A glutamate on a loop, next to a patch of leucine, alanine and isoleucine side chains, marks this site on shikimate dehydrogenase from Porphyromonas. The binder is a nanobody. All structures and effects described here are predictions from a model, untested by experiment.

Target sequence: MRVTRKYGLIGKGISYSRSPEIWQELWQKEGVGDCSFEIIDTDNPQSIIQQFRLDPSWYGLMVTTPYKETVLPLLDTLSIEAQEVGAVNAIAKSNGSLIGYNTDIAGFLAPLEGYLLEGNALVLGSGGASKAVRYALKSIGMNVAIVSRSPREGELSYNEVTTSYLASTRIIVNATPLGGPLFPDRCPDIPYSALTDKHILYDLSYLPPLRFLSVAPATCIKINGEDMLRAQAGVANGIFQRLGK

Starting nanobody: QVQLVESGGGLVQAGGSLRLSCAASGRTLSIFYMGWYRQAPGKQRELVAAITRSGGTIYGDFVKGRFTISRGNAKNTVYLQMNSLSVEDTAVYYCAATRFAASLRELRDPSEYDYWGQGTQVTVSS

The two are predicted to dock like this:
């Protein structure tokens, strides 16, 4: 079947992204054979978005680092959560209008649907990834604490994450690069021996070795970033298919 | 899969009140955008109220301040408080949920909702 619907991911330094593989898997599972997904590693997202607006063969754009915030002025409208977060990871086209979405919130939350979410949340790390996760957890009514090595007002240091603190914690999110490919022998400094089957450990990394998860007791509930990556793509695909009709 | 269960329907006299509840067994509803719809005999299903994850609300035009959608403290229940009921409010009331909505206006569209309850009958007698 020939390609009639084109999709892409725009970002910088993203040639190794797994998005093309994941999108082909989604479409294959749905019996869709006329879609293509390409990596668009660019210094000029404005030019790509202008081409997207004008070329009817383009049906959707995904957006990643570093453009999620800077693309906002180029769009005509924003979804509820894209507006609230101030960031876009998906751009759809409807009747000539560009609509910005944030499917990372829904994608982060999707693996959590099977659990009761009573208790507090800890987000390890204070970078850009931790901001989106904090928003998502707060949006479902959890009390969220950010943990960092150099805590700002309202944040915790790692020394404050004690066994007693973990007794009231339900979700611990690793939003640091520790335990992933860049720092494979490290993990966030928390008391892992205090973790139980009441704790959900959620690593935003999806690339091995995932040490944050492997050092925790086997009885813990463990989620990695591949679940989020696939879920956010599924949500975006649903949006693109609805609007591309 | 999410199985939604409505409760609290029944027979009530005009001018009275009912509180409908929607829950999913063993799950939190705080992850979902939630809506209440109703369908009277011979009519299309219409929006009563919807609520976002963060508490933003919209209402159907016929509500006119009489109904309130809210989330329970435990975040596993969504309520519809219905006051000043009239015969025209007689219908089957459905709870609905979706993981995602682009805008508050899109929560008015029943096709945006992925999960539906079986419905609970509300009958308002004169």
């Amino acid at each position: 079947m020939r390609v009639t619907r084109k999709y892409g991911l725009i970002g910088k330094g993203i040639s190794y992204s797994r998005s093309p593989e994941i999108w082909q898997e989604l479409w294959q599972k749905e019996g869709v054979g006329d879609c293509s997904f390409e990596i668009i590693d660019t210094d000029n997202p404005q030019s790509i978005i202008q081409q997207f607006r004008l070329d009817p063969s383009w049906y959707g754009l995904m957006v990643t680092t570093p453009y999620k915030e800077t693309v906002l002025p180029l769009l005509d409208t924003l979804s509820i959560e894209a507006q609230e977060v101030g960031a876009v990871n998906a751009i759809a086209k409807s009747n000539g209008s560009l609509i910005g979405y944030n499917t990372d919130i829904a994608g982060f939350l999707a693996p959590l649907e099977g659990y009761l979410l009573e208790g507090n949340a800890l987000v390890l790390g204070s970078g850009g990834a931790s901001k989106a996760v904090r928003y998502a957890l707060k949006s479902i009514g959890m009390n969220v604490a950010i943990v960092s090595r150099s805590p700002r007002e309202g944040e915790l240091s790692y020394n404050e994450v004690t066994t007693s603190y973990l007794a009231s914690t339900r979700i611990i999110v690793n939003a640091t690069p520790l335990g992933g490919p860049l720092f494979p022998d490290r993990c966030p400094d928390i008391p892992y021996s205090a973790l139980t089957d009441k704790h959900i450990l959620y690593d935003l990394s999806y690339l091995p070795p995932l040490r944050f998860l492997s050092v925790a007791p086997a009885t813990c509930i463990k989620i990695n970033g591949e679940d989020m990556l696939r879920a956010q793509a599924g949500v975006a695909n649903g949006i693109f298919q609805r609007l591309g009709k | 899969q999410v199985q939604l269960v409505e409760s609290g329907g029944g027979l009530v006299q005009a001018g009275g009140s009912l509180r409908l509840s929607c829950a999913a067994s063993g799950r939190t509803l705080s992850i979902f955008y939630m809506g209440w719809y109703r369908q009277a005999p011979g009519k299309q299903r219409e929006l009563v109220a919807a609520i976002t994850r963060s508490g933003g609300t919209i209402y159907g035009d016929f509500v006119k301040g009489r109904f309130t959608i809210s989330r329970g403290n435990a975040k596993n229940t969504v309520y519809l408080q219905m006051n000043s009921l009239s015969v025209e409010d007689t219908a089957v009331y459905y709870c609905a949920a979706t993981r995602f909505a682009a805008s508050l206006r899109e929560l008015r569209d029943p096709s945006e909702y992925d999960y539906w309850g079986q419905g609970t009958q509300v009958t308002v007698s004169s």

Numbering runs sequentially along each chain, not by an antibody scheme, and residues belong to the nanobody unless marked as the target's. Each candidate is compared with its parent, the best design so far.

## Position 33

What does Tyr33Asp do in CDR1? The modelled interaction gets much weaker. Tyr33 hydrogen-bonds to target Glu81, whereas the candidate cannot be placed reliably. A shorter, negative side chain probably loses that bond and repels the glutamate.

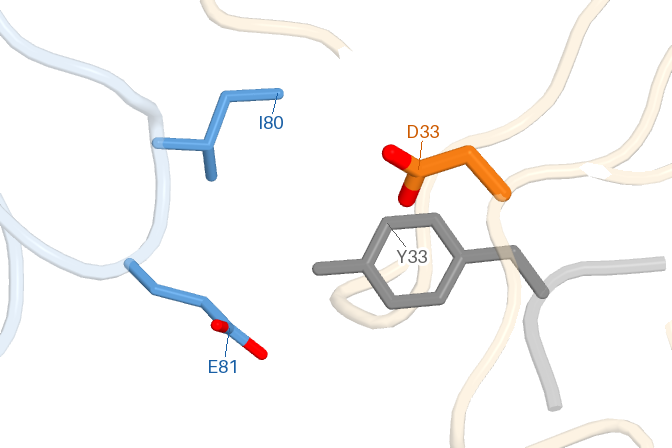
Tyr33Asp beside target Ile80 and Glu81, with the old side chain gray, the new one orange and target residues blue. Only one of the repeated predictions is pictured each time, with dashes for its possible hydrogen bonds; only those that persist from model to model count as bonds in the text.

## Positions 28 and 112

How do Thr28Met in CDR1 and Glu112Tyr in CDR3 fare? The pair is predicted to be strongly deleterious. Thr28 rests against target Leu117, and Glu112 grazes target Arg242. With both enlarged, no dependable pose emerges, and either could be responsible.

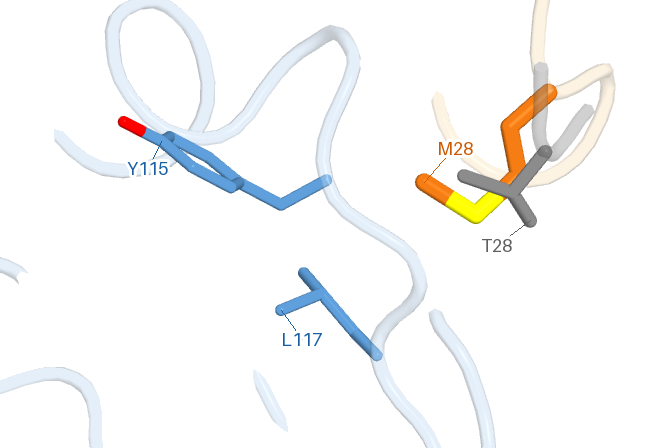
Thr28Met near target Tyr115 and Leu117.

## Positions 30 and 104

What follows from Ser30Val in CDR1 with Leu104Asp in CDR3? The modelled interaction weakens, and its geometry becomes uncertain. Ser30 hydrogen-bonds to the backbone of target Ile140, while Leu104 covers target Ile80. Losing a hydroxyl or putting charge against a hydrophobic surface could each hurt.

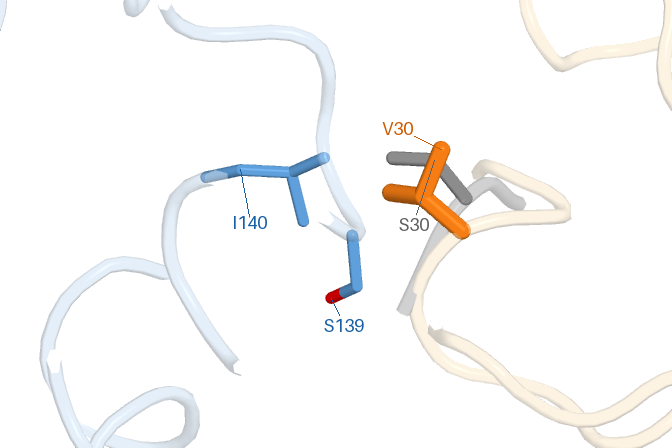
Ser30Val beside target Ser139 and Ile140.

## Position 103

Does Ser103Thr in CDR3 matter? It is predicted to be deleterious. Ser103 only brushes target Ile80, so the contacts do not explain why an extra methyl group leaves the placement uncertain.

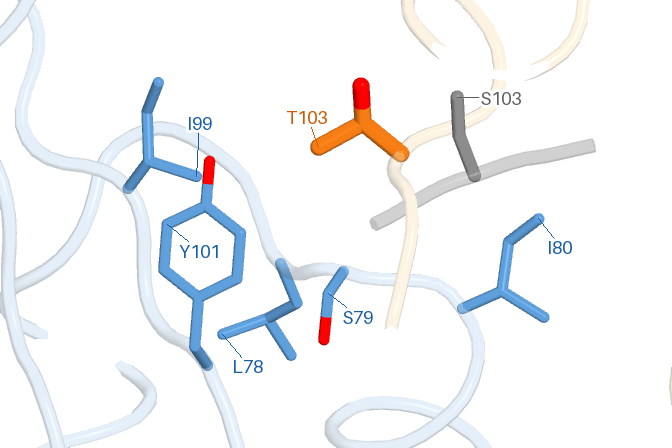
Ser103Thr near target Ser79, Ile80 and Tyr101.

## Positions 32 and 100

What about Phe32Tyr in CDR1 with Phe100Ser in CDR3? Together they weaken the modelled interaction, leaving no trustworthy pose. In the parent, Phe32 lies against target Glu113, and Phe100 against target Val235 and Ile239. Losing that hydrophobic cover is a possible cause, though the mutations are not separated here.

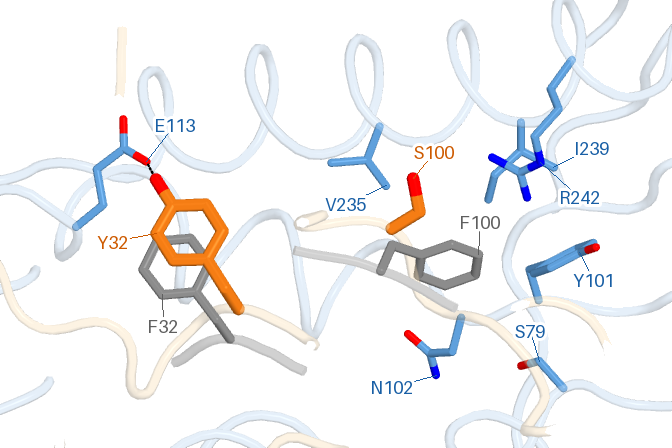
Phe32Tyr and Phe100Ser with target Glu113, Val235 and Ile239.

## Positions 100 and 102

How does CDR3 respond to Phe100Tyr plus Ala102Trp? Predicted binding becomes much weaker, with no settled placement. Phe100 meets target Val235 and Ile239, while Ala102 touches target Tyr101 and forms a backbone-to-backbone hydrogen bond with target Ile80. Tryptophan may crowd this close approach, or the added hydroxyl may suit the hydrophobic patch poorly.

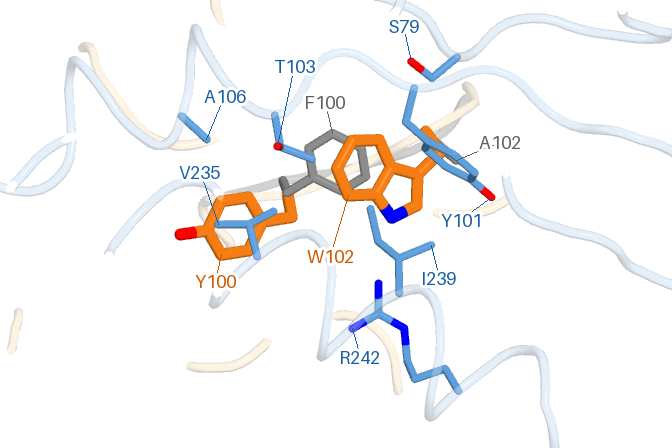
Phe100Tyr and Ala102Trp laid onto the parent's pose, near target Tyr101, Val235 and Ile239.

## Position 99

What does Arg99Leu do in CDR3? The modelled interaction gets much stronger, and this candidate becomes the parent. Arginine's salt bridge with target Glu113 gives way to leucine packing against target Ala106 and Ala110, whose small nonpolar side chains probably favor a hydrophobic neighbor. Target Glu113 also gains a hydrogen bond from the nanobody's Tyr115, which may offset the lost charge pairing.

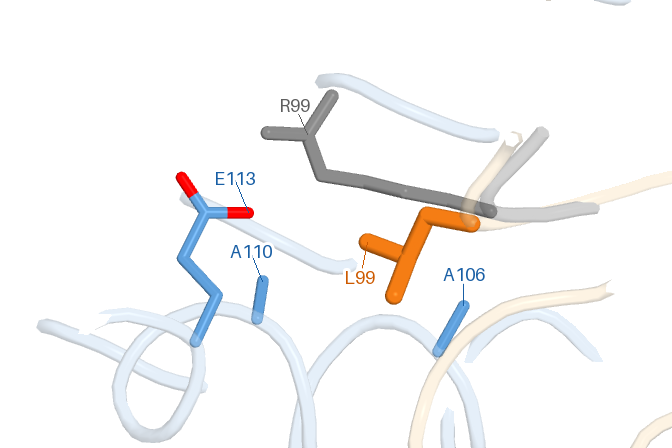
Arg99Leu with target Ala106, Ala110 and Glu113.

## Position 100

What does Phe100Ser do alone? It is predicted to be strongly deleterious. The ring spans target Ala106, Val235 and Ile239, whereas serine scarcely reaches the valine. Ala102 also loses its backbone bond to target Ile80, suggesting that the ring helps seat CDR3 in this pose.

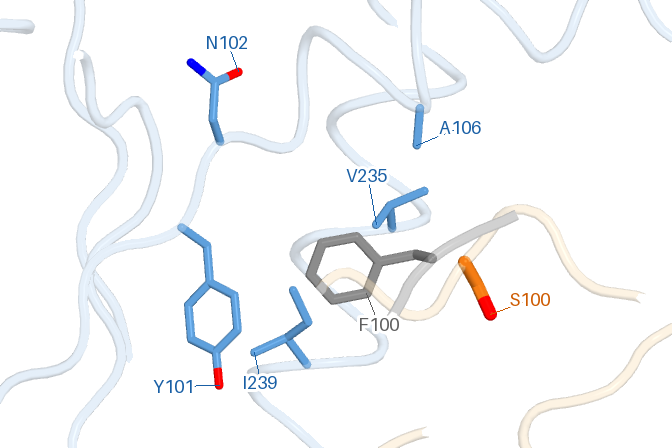
Phe100Ser facing target Ala106, Val235 and Ile239.

## Position 31

How does Ile31Leu, an exchange of isomers in CDR1, fare? The modelled interaction is far weaker. Ile31 nestles among target Leu109, Glu113 and Ile140, while leucine yields no reliable pose. Since size and hydrophobicity hardly change, the branching pattern probably matters.

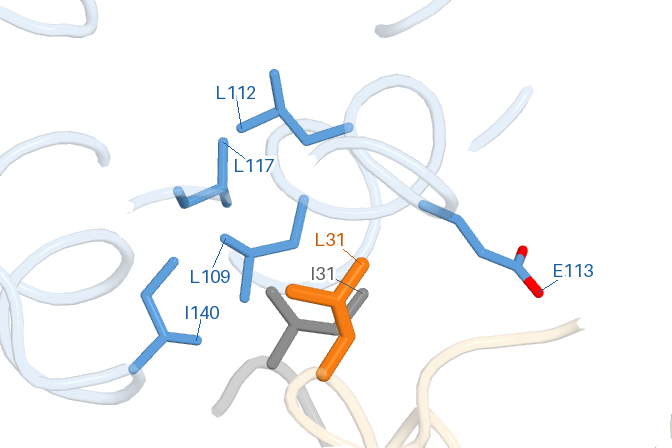
Ile31Leu among target Leu109, Glu113 and Ile140.

## Position 27

What comes of Arg27Ser in CDR1? It is predicted to be beneficial and is carried forward. Arginine leans on target Gly114, whereas serine hydrogen-bonds to the backbone of target Glu113. The nanobody's Tyr115 also gains packing against that glutamate. A small polar residue seems to fit this loop better.

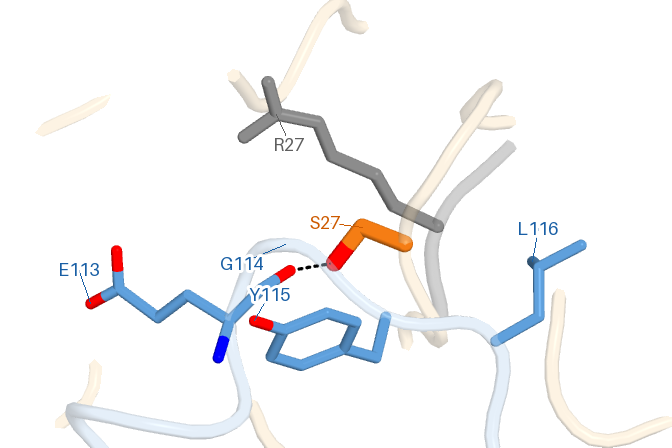
Arg27Ser beside target Glu113 and Gly114.

## Positions 32, 99 and 100

What if Phe32Ser, Leu99Tyr and Phe100Ser come together? The modelled interaction gets much weaker, and the nanobody shifts. Residue 32 leaves target Glu113 to hydrogen-bond with target Glu81. Tyr99 takes over Phe100's contacts with target Val235 and Ile239, and Ser100 bonds to target Tyr101 and Arg242. These gains apparently cannot replace Leu99's packing and the lost bonds from Ser27 and Thr28 to the target loop.

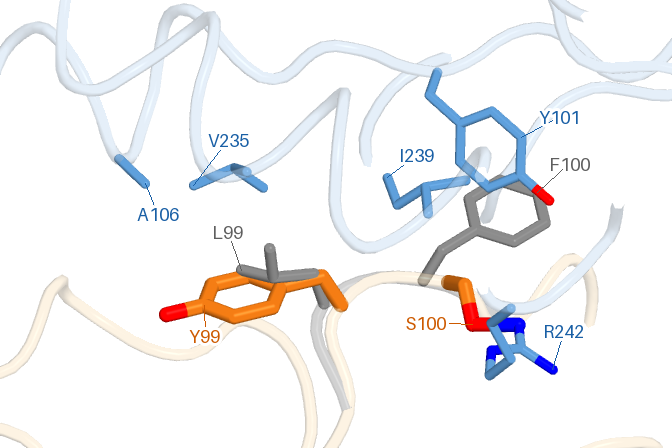
Leu99Tyr and Phe100Ser near target Tyr101, Val235, Ile239 and Arg242, with the parent laid onto the new pose.

## Positions 54, 103 and 112

How does Ser54Gly in CDR2 combine with Ser103Thr and Glu112Thr? The modelled interaction strengthens, and all three are kept. Position 54 gives up a hydrogen bond to target Glu84, and position 103 still only skims target Ile80. Glu112's salt bridge to target Arg242 disappears, but Glu106 forms one instead, perhaps a better placed one. No single mutation can take the credit, and Ser103Thr alone is unfavorable in the starting design.

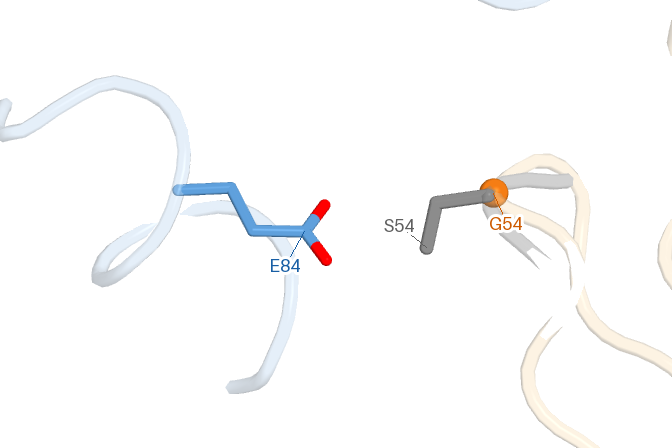
Ser54Gly near target Glu84.

## Positions 28, 30 and 101

What results from Thr28Ala and Ser30Arg in CDR1 with Ala101Val in CDR3? The trio is predicted to be strongly deleterious. Thr28's hydrogen bonds to the backbone of target Tyr115 and Leu117 vanish, as does Ser30's to target Ile140. In a shifted pose, Arg30 meets target Ala110, and residue 101 trades a faint touch on target Ile80 for target Glu81 and Tyr101. Removing two hydroxyls may unmoor CDR1.

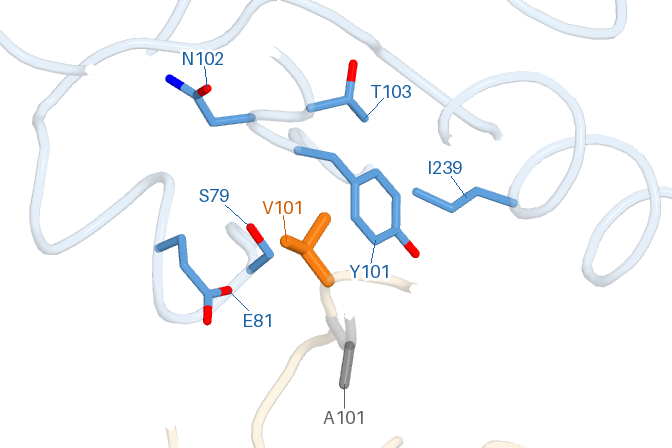
Ala101Val near target Glu81 and Tyr101.

## Position 56

What is the effect of Gly56Ser in CDR2? It is predicted to be neutral, and the parent stays. Neither residue makes lasting contact with the target, which probably explains the indifference.

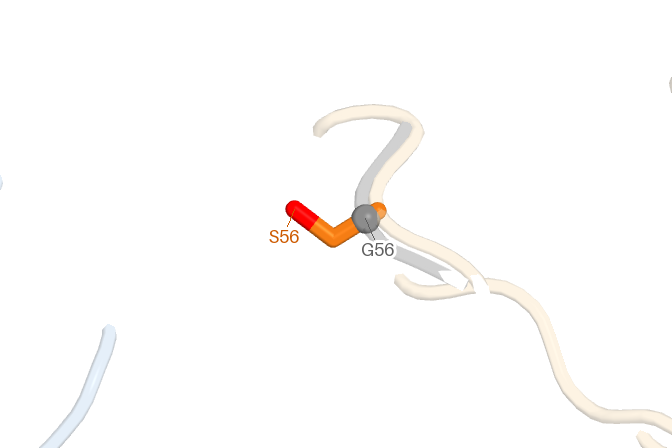
Gly56Ser, with no target residue close enough to draw.

## Positions 32 and 100 revisited

How do Phe32Tyr and Phe100Ser fare in the current parent? The modelled interaction gets stronger, and both are retained. Tyr32 keeps the ring's contact with target Glu113 and adds a hydrogen bond to it. Ser100 surrenders most of the packing against target Ala106, Val235 and Ile239. As the pose shifts, Ser27 loses its bond, but Thr28 finds new ones to target Glu113 and Gly114, and Ala101 settles against target Tyr101. The same pair is unfavorable in the starting design, so the intervening mutations probably enable this rearrangement.

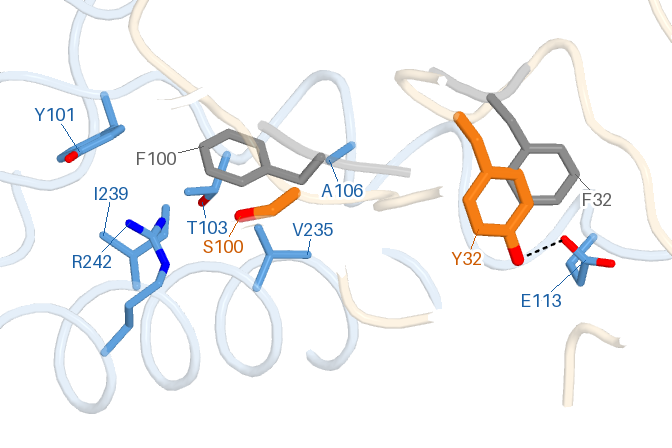
Phe32Tyr and Phe100Ser with target Ala106, Glu113, Val235 and Ile239.

## Position 104

What does Leu104Gly do? Predicted binding weakens sharply. Glycine cannot replace leucine's contact with target Ile80, and Ala101 also loses its packing against target Tyr101. Lost hydrophobic cover and a looser CDR3 may both contribute.

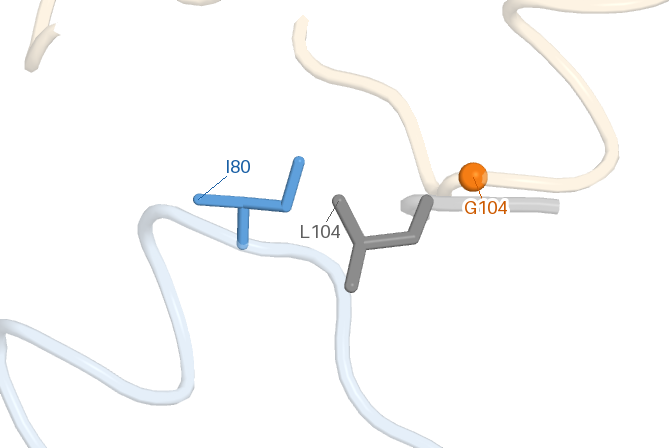
Leu104Gly beside target Ile80.

## What the target wants

The best design is the second Phe32Tyr and Phe100Ser candidate, which also carries Arg27Ser, Ser54Gly, Arg99Leu, Ser103Thr and Glu112Thr. Its interface is confidently predicted, and its modelled interaction is much stronger than the starting design's.

Final nanobody: QVQLVESGGGLVQAGGSLRLSCAASGSTLSIYYMGWYRQAPGKQRELVAAITRGGGTIYGDFVKGRFTISRGNAKNTVYLQMNSLSVEDTAVYYCAATLSAATLRELRDPSTYDYWGQGTQVTVSS

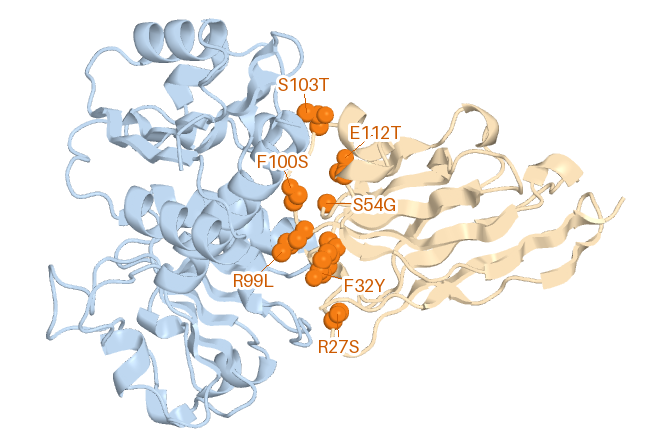
The final complex, with the target pale blue, the nanobody pale orange and mutated side chains as orange spheres.

The predictions favor aliphatic side chains at three anchors: Ile31 against target Leu109 and Ile140, Leu99 against target Ala110, and Leu104 against target Ile80. Around target Glu113, they favor uncharged hydrogen-bonding residues, Thr28 and Tyr32, with a small serine at 27. Ala102 pairs with the backbone of target Ile80, while Arg53 and Glu106 supply opposite charges for target Glu81 and Arg242, respectively.

They disfavor aspartate at 33, leucine at 31 and glycine at 104. Replacing Thr28, Ser30 or Ala102 also looks risky, although that evidence comes only from combined mutations. Position 100 depends on context: serine is favored over phenylalanine only alongside Tyr32 and the other retained mutations.